The target was an AbiV family abortive infection protein from Flavobacterium, possibly a single domain of it: MHYLEVDYRASSLNMVIKGLSSSIKEFQRSGEKNKWYDALFFLEDSEHIFGLAFIAFQNYINASIKDLTEQGGKQLQLEHYKHGDILPASGYTNIELIICLANYIKHKEDDNEEFHKHTKRVLSQFNLNTDKQCDITESAVFRGLDILDENWDLIAIKDSVLRWRKSAAAQILGTSDSGF

The starting binder was a 126-residue nanobody: EVQLVESGGGLVQAGDSLRLSCTASGRTSSLRVMAWFRQAPGKEREFVSVIKWSSGSTDYADSVRGRFSISADSAKNTVYLQMNSLKPEDTAVYYCAVSERSFIDYFLVEFFMAHWGQGTQVTVSS

Structure prediction before any mutation:
């Protein structure tokens, strides 16, 4: 399609996030039915699912930037993450936080190599744990969810990412005078 | 720290109503969620109701839905539990609790409670 305002990636993202949200609900049902399945089991199990959601958001965000700009590169990515919603008392957007949480979950199981400087900077600004070994209750995944959506609602977070895509398209295509 | 004081308990007859209050004092600016729990003799403590401080969003245990109503007066740092159509099985010590975390999923809500009140006895005679 010649017109890049059409978001052909949205339906796949919608389906993936719906499936991951349903998986979280299934773990919640297990806790409601089985007394041995307590909150710690839920957090251990669900961290992986929330982590996969952040990775899916990152892939969608970065691919959308490439679609809209027809370019690659980290500097360009960082520029366009800023079209997200500004988070209170931070100066960073929800998109910047999502990207850093995706990077956190991707690399928390790596050997003793430290996180990238930008990831550490963003996580530290939100007072999120930058250590790879921490109590599950203090994982940056769950503390990050507290910031992104007070109900940990993956559908609500996805909707905010889709709003970012519309804002990014308006900025990139509306200010790009490619015809003129 | 945070101090929680419950009041309003007592002895009532089945079918009566009662209103419980819980007032938070101390360092309250970071509180996000307030909740009621109850513990009947010989039973485990169970969730009753929860309210988000900022949005007024609420949830209830199935056993009280439609009979109990939670509300808040943020100016007074106070949460209320209006208990209508009381039954003998509602007999318990009622506790209020608060959290600085915003997640209020029924399954997890007790796990994230940071501060608890002393409790107030509610007794419903048949």
């Amino acid at each position: 399609m010649h017109y890049l305002e059409v978001d052909y990636r949205a339906s796949s993202l919608n389906m993936v996030i719906k499936g991951l949200s349903s998986s979280i609900k299934e773990f919640q049902r297990s806790g409601e039915k089985n007394k041995w399945y307590d909150a710690l089991f839920f957090l251990e199990d669900s961290e992986h699912i929330f982590g996969l959601a952040f990775i899916a958001f990152q892939n969608y965000i970065n691919a959308s930037i490439k679609d809209l700009t027809e370019q690659g590169g980290k500097q360009l990515q960082l520029e366009h993450y800023k079209h997200g919603d500004i988070l209170p008392a931070s100066g960073y957007t929800n998109i910047e936080l999502i990207i850093c949480l995706a990077n956190y979950i991707k690399h928390k199981e790596d050997d003793n190599e430290e996180f990238h400087k930008h990831t550490k900077r963003v996580l530290s600004q939100f007072n999120l744990n930058t250590d790879k070994q921490c109590d599950i209750t203090e994982s940056a995944v769950f503390r990050g969810l507290d910031i992104l959506d007070e109900n940990w609602d993956l559908i609500a977070i996805k909707d905010s990412v889709l709003r970012w895509r519309k804002s990014a398209a308006a900025q990139i295509l509306g200010t790009s005078d490619s015809g003129f | 720290e945070v101090q929680l004081v419950e009041s309003g308990g007592g002895l009532v007859q089945a079918g009566d109503s009662l209103r419980l209050s819980c007032t938070a004092s101390g360092r309250t600016s970071s509180l996000r969620v307030m909740a009621w729990f109850r513990q009947a003799p010989g039973k485990e403590r169970e969730f009753v109701s929860v309210i988000k401080w900022s949005s007024g969003s609420t949830d209830y245990a199935d056993s009280v839905r439609g009979r109990f109503s939670i509300s808040a007066d943020s100016a007074k740092n106070t949460v209320y539990l209006q208990m209508n159509s009381l039954k003998p099985e509602d007999t318990a010590v009622y506790y209020c609790a608060v959290s600085e975390r915003s997640f209020i999923d029924y399954f997890l809500v007790e796990f994230f409670m940071a501060h608890w009140g002393q409790g107030t006895q509610v007794t419903v005679s048949s």

The site combined a largely nonpolar helical patch on the target (Ala39, Leu40, Phe42, Leu43) with polar neighbours (Gln28, Glu32) and a second stretch running from Thr137 to the Glu150–Trp152 loop. The binder reached it mainly through CDR3, with Lys52 contributing from CDR2. Numbering is sequential along each chain rather than by an antibody scheme, and all mutations were in the binder. Every structure and outcome here was computed, not measured.

## Trial 1: positions 52 and 108

p.Lys52His + p.Leu108Ser likely disfavored complex formation relative to the start. Lys52 had formed a salt bridge with target Glu150 and a hydrogen bond with Asn151, while Leu108 lay against target Ala39 and Phe42. The variant could not be placed reliably. Losing either the charge or the nonpolar surface could have been responsible.

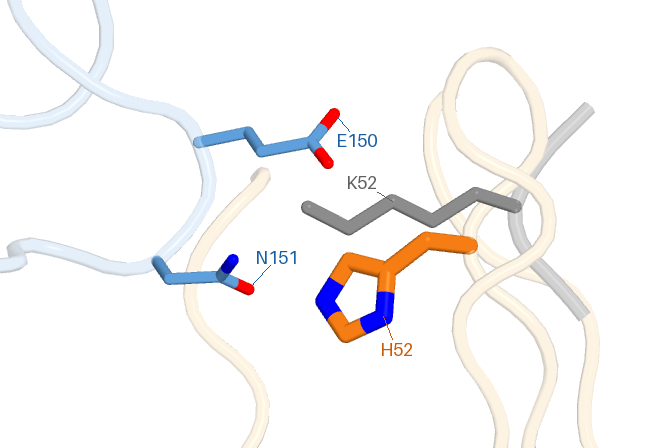
p.Lys52His beside target Glu150 and Asn151, with the old side chain gray, the new one orange and target residues blue. These views use one predicted model apiece and draw its polar contacts as dashes; the description keeps to bonds found in a majority of the models.

## Trial 2: positions 101 and 108

The p.Arg101Ser + p.Leu108Ile form was predicted to grip the target less tightly than the start. Arg101 had paired with target Asp146 and hydrogen-bonded to the Thr137 backbone, despite lying near the positive Arg143. Serine is too short to do the same, and isoleucine reshaped the side chain facing target Ala39 and Phe42. With no dependable binding geometry, the cause stayed unresolved.

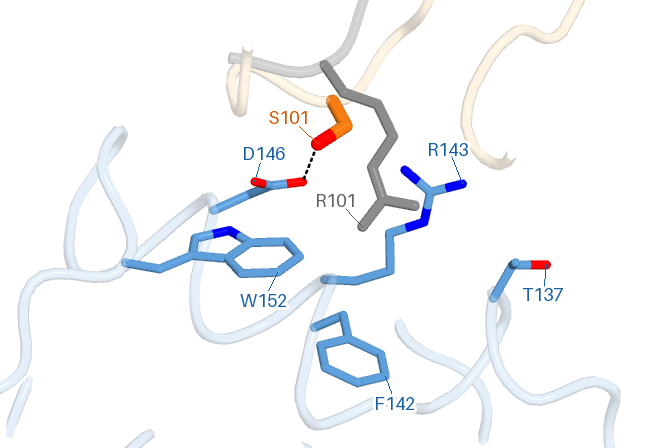
p.Arg101Ser near target Thr137, Arg143 and Asp146.

## Trial 3: positions 52 and 111

With p.Lys52Arg + p.Phe111Leu, the modelled hold on the target was stronger, and this became the current lead. Arg52 preserved lysine's interactions with target Glu150 and Asn151. Leu111 kept target Leu40 and Thr137 but let go of Ala39. Meanwhile, binder Leu108 reached target Leu43 and Trp152, and binder Phe112 reached Thr137. The smaller residue at 111 may have let its neighbours settle in, though neither mutation was tested alone.

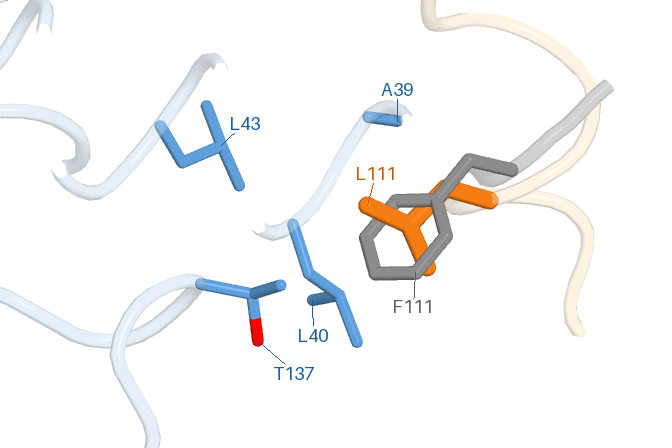
p.Phe111Leu among target Ala39, Leu40, Leu43 and Thr137.

## Trial 4: position 103

p.Phe103Tyr likely left complex formation about unchanged, and the current lead stood. The ring still rested against target Asn151 and Trp152. A new hydrogen bond to target Gln28 brought no evident benefit, perhaps because it only replaced bonds to water.

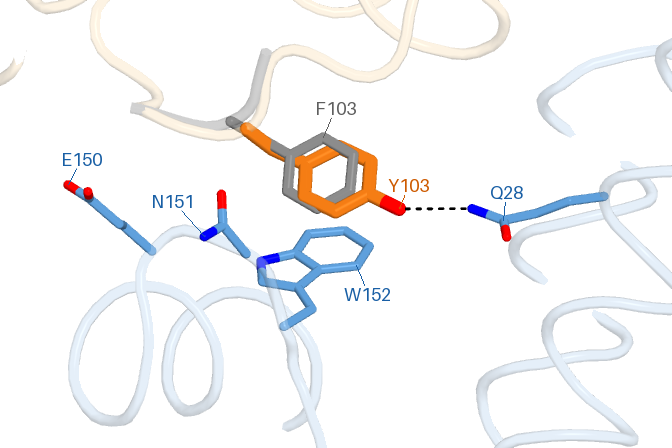
p.Phe103Tyr with target Gln28, Asn151 and Trp152.

## Trial 5: position 108

The p.Leu108Val form was predicted to grip more tightly and became the current lead. Valine retained target Ala39, Phe42 and Leu43, giving up only Trp152, while binder Phe107 gained contact with target Gln28. A compact nonpolar side chain apparently fitted this patch better, possibly by leaving the adjacent ring room to adjust.

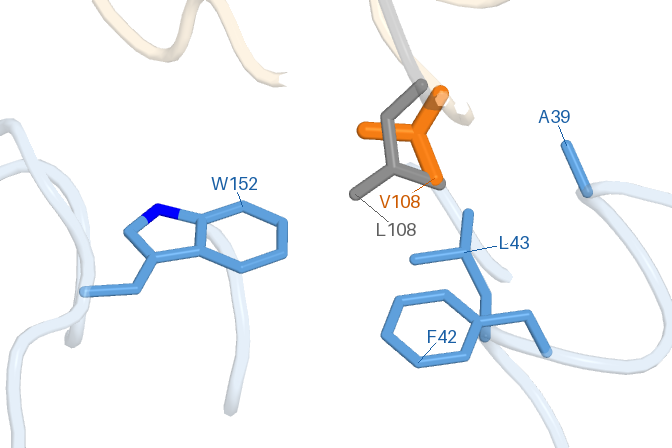
p.Leu108Val beside target Ala39, Phe42, Leu43 and Trp152.

## Trial 6: position 102

In the p.Ser102Asp variant, the computed hold was far weaker than the current lead's. Ser102 had only grazed target Glu150, yet the aspartate variant yielded no trustworthy placement. A carboxylate beside that glutamate would plausibly be repelled, so even a lightly engaged position could be restrictive.

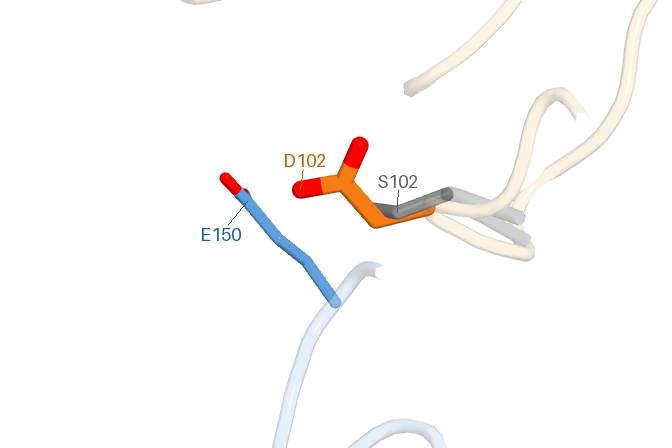
p.Ser102Asp next to target Glu150.

## Trial 7: position 105

p.Asp105Asn likely favored complex formation and was carried into the current lead. Both residues hydrogen-bonded to target Gln28, and binder Arg101 now also lay against target Asp146. The amide kept the bond while shedding a negative charge, which probably suited a site bearing acidic residues such as Glu32.

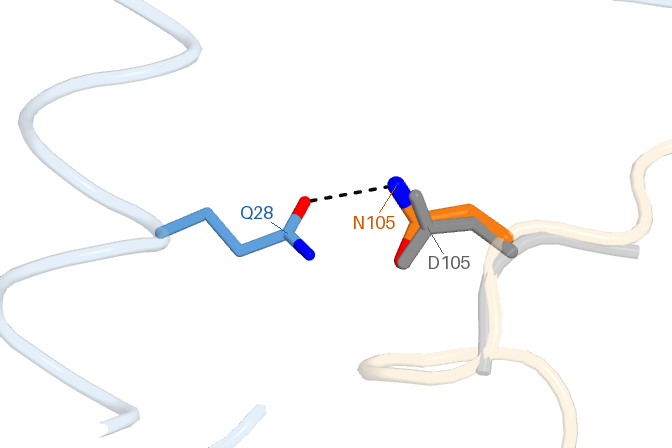
p.Asp105Asn facing target Gln28.

## Trial 8: positions 52 and 107

The p.Arg52His + p.Phe107Ile form was predicted to grip far less tightly than the current lead. His52 hydrogen-bonded to target Glu150, as binder Ser55 now did, but the salt bridge and the bond to Asn151 were gone. Phe107 had spanned target Gln28, Gly31, Asp38, Ala39 and Phe42, whereas isoleucine reached only Gly31 and Phe42. Binder Asn105 also lost its bond to Gln28. Either mutation could have driven the decline.

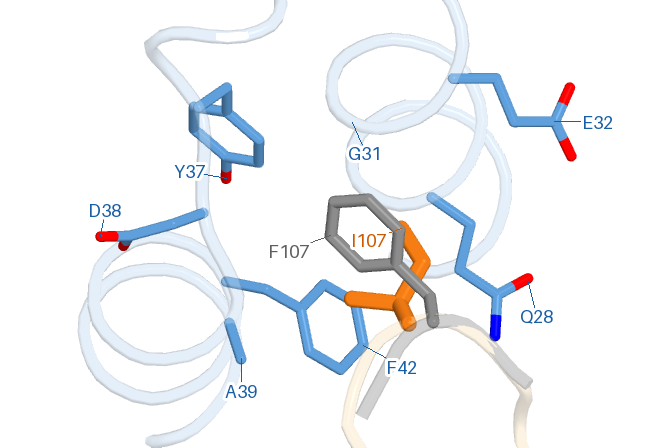
p.Phe107Ile over target Gln28, Gly31, Asp38, Ala39 and Phe42.

## Trial 9: position 112

With p.Phe112Trp, the modelled hold was far weaker than the current lead's. Tryptophan kept target Thr137 and Trp152 and added Leu43. However, binder Phe107 traded target Gln28 for Tyr37, and binder Arg101 lost its close packing against Asp146. The larger ring may have pushed CDR3 out of position, although the contacts hardly explained so large a drop.

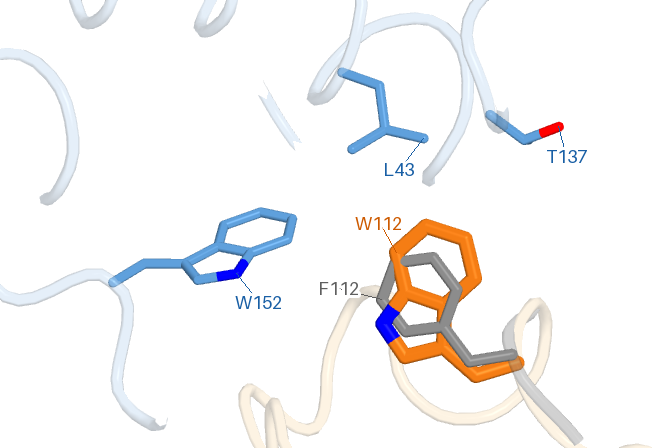
p.Phe112Trp among target Leu43, Thr137 and Trp152.

## Trial 10: position 103

p.Phe103Tyr, now in a lead carrying Val108 and Asn105, likely made little difference to complex formation and was not kept. Tyrosine met target Asn151 and Trp152 just as phenylalanine had, this time without bonding to Gln28. The ring seemed to matter more than the hydroxyl.

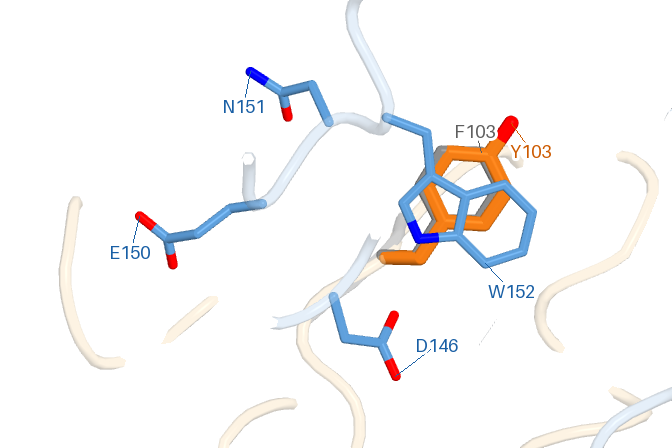
p.Phe103Tyr near target Asp146, Glu150, Asn151 and Trp152.

## Trial 11: positions 101 and 103

The p.Arg101Leu + p.Phe103Tyr form was predicted to grip more tightly and became the current lead. Leu101 still lay against target Asp146, but gave up arginine's salt bridges to Glu138 and Asp146 and its bond to the Thr137 backbone. It also removed the positive charge near target Arg143. The backbones of binder Ser102 and Tyr103 now hydrogen-bonded to Asp146, and binder Phe112 reached target Leu43, while Val108 left Ala39.

Since tyrosine alone had changed little, leucine was the likelier source of the gain, alone or in combination. It may have relieved repulsion and freed Asp146 to engage the loop backbone.

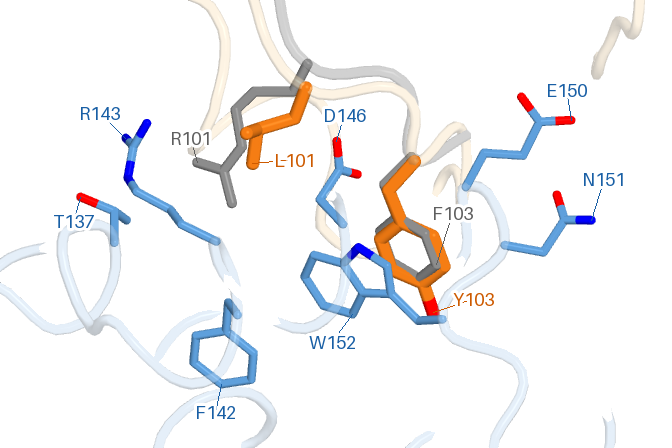
p.Arg101Leu + p.Phe103Tyr with target Arg143, Asp146, Asn151 and Trp152.

## Trial 12: positions 106 and 107

In the p.Tyr106Phe + p.Phe107Tyr variant, the computed hold was weaker than the current lead's. Phe106 still touched target Glu32 but lacked the hydroxyl to bond with it. Tyr107 gained hydrogen bonds to the target backbone at Tyr37 and Asp38 while losing Gln28 and Glu32, and binder Val108 left target Leu43. The new bonds apparently did not repay those losses.

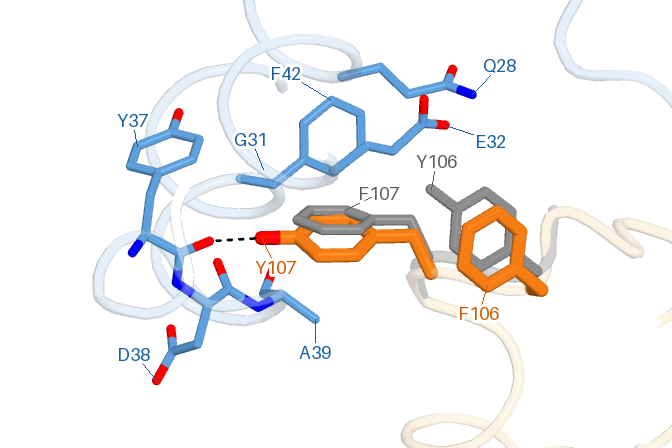
p.Tyr106Phe + p.Phe107Tyr near target Gln28, Glu32, Tyr37 and Asp38.

## Trial 13: position 111

p.Leu111Ile likely disfavored complex formation relative to the current lead. Leucine had by now settled against target Ala39 and Leu40. Isoleucine kept Ala39 but exchanged Leu40 for Leu43 and Thr137. As the two are isomers, the branch point probably mattered, and contact with Leu40 may have been worth more than its replacements.

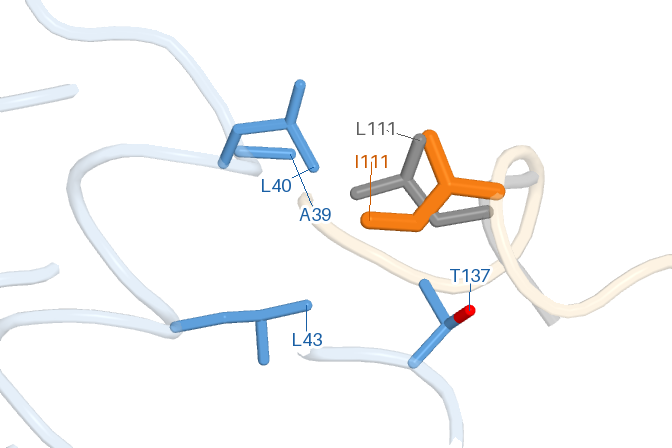
p.Leu111Ile among target Ala39, Leu40, Leu43 and Thr137.

## Trial 14: positions 103 and 108

The p.Tyr103Phe + p.Val108Gln form was predicted to grip far less tightly than the current lead. Gln108 abandoned target Phe42 and Leu43 and only brushed Gln28 and Gly31. Phe103 kept target Asn151 and Trp152 and added Phe42, but lost the backbone bond to Asp146. The whole binder shifted, forming polar contacts elsewhere while breaking its bonds to target Gln28 and Glu32. Both rings had been tolerated at 103, so I suspected the polar glutamine, though it was not isolated.

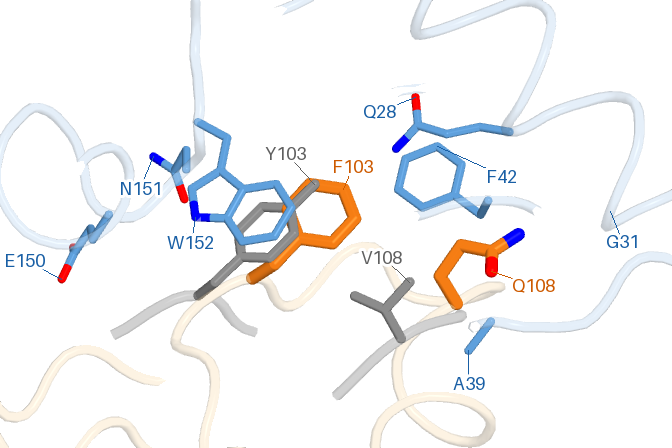
p.Tyr103Phe + p.Val108Gln with target Gln28, Gly31, Phe42, Asn151 and Trp152.

## Trial 15: positions 105 and 112

With p.Asn105Lys + p.Phe112Ile, the modelled hold was far weaker than the current lead's. Neither new residue engaged the target consistently, so both the bond from 105 to target Gln28 and the packing of 112 against Leu43, Thr137 and Trp152 disappeared. Binder Tyr106 also left target Glu32. New polar contacts, including a salt bridge from binder Glu100 to target Arg143, did not compensate. Lysine may have been too long, isoleucine too small, or both.

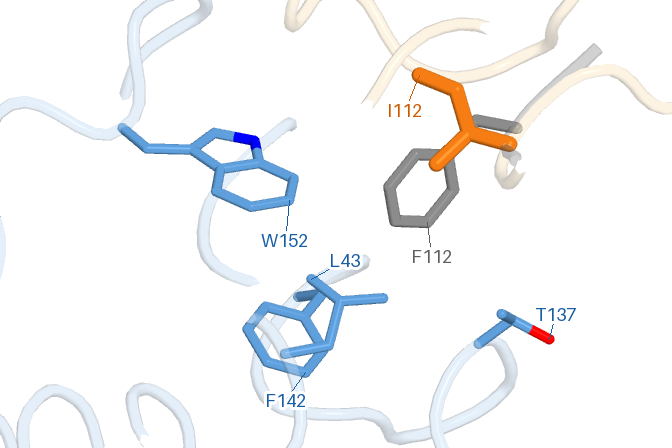
p.Phe112Ile near target Leu43, Thr137, Phe142 and Trp152.

## Trial 16: position 106

p.Tyr106Asn likely disfavored complex formation relative to the current lead. Tyrosine had both leaned on target Glu32 and hydrogen-bonded to it, whereas asparagine made no lasting contact. Binder Phe107 also lost target Gln28, and Val108 lost Leu43. Polarity without tyrosine's reach and ring seemed insufficient.

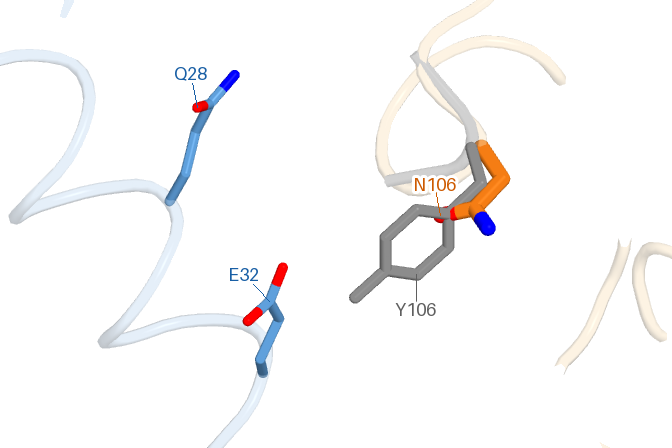
p.Tyr106Asn near target Gln28 and Glu32.

## The final design

The best design came from trial 11 and carried p.Lys52Arg + p.Arg101Leu + p.Phe103Tyr + p.Asp105Asn + p.Leu108Val + p.Phe111Leu. It was predicted to bind far better than the start, with a confidently modelled interface.

Its sequence was: EVQLVESGGGLVQAGDSLRLSCTASGRTSSLRVMAWFRQAPGKEREFVSVIRWSSGSTDYADSVRGRFSISADSAKNTVYLQMNSLKPEDTAVYYCAVSELSYINYFVVELFMAHWGQGTQVTVSS

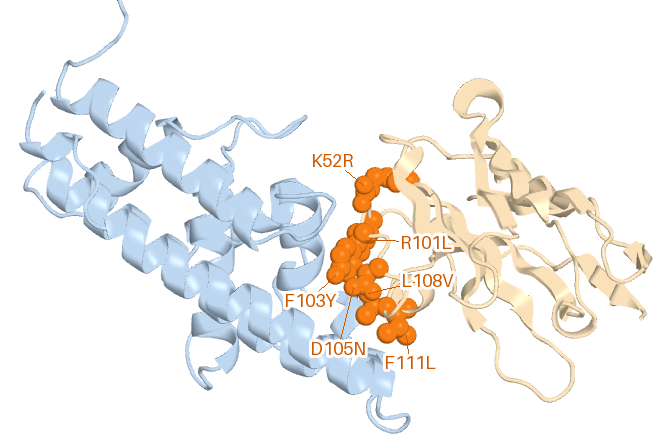
The whole final complex, with the target pale blue, the binder pale orange and side chains differing from the start as orange spheres.

## What the target wanted

The predictions favored a closely fitted nonpolar core in CDR3. Binder Phe107 spread across the target from Gln28 to Phe42, a compact Val108 met Phe42 and Leu43, Leu111 met Ala39 and Leu40, and Phe112 bridged Leu43, Thr137 and Trp152. Either phenylalanine or tyrosine served at 103, against target Asn151 and Trp152.

Around that core, they favored a long positive side chain at binder position 52 for target Glu150 and Asn151, a neutral amide at 105 for Gln28, and tyrosine at 106 for Glu32. Leucine at 101, alongside Tyr103, and a small uncharged serine at 102 accompanied backbone bonds to target Asp146.

The clearest things to avoid were aspartate at 102, tryptophan at 112, isoleucine at 111 and asparagine at 106. Histidine at 52, polar residues at 108 and replacements for Phe107 also looked unfavorable, though only in paired mutations. Extra contacts alone did not ensure better predicted binding, and several gains came with smaller or less charged side chains.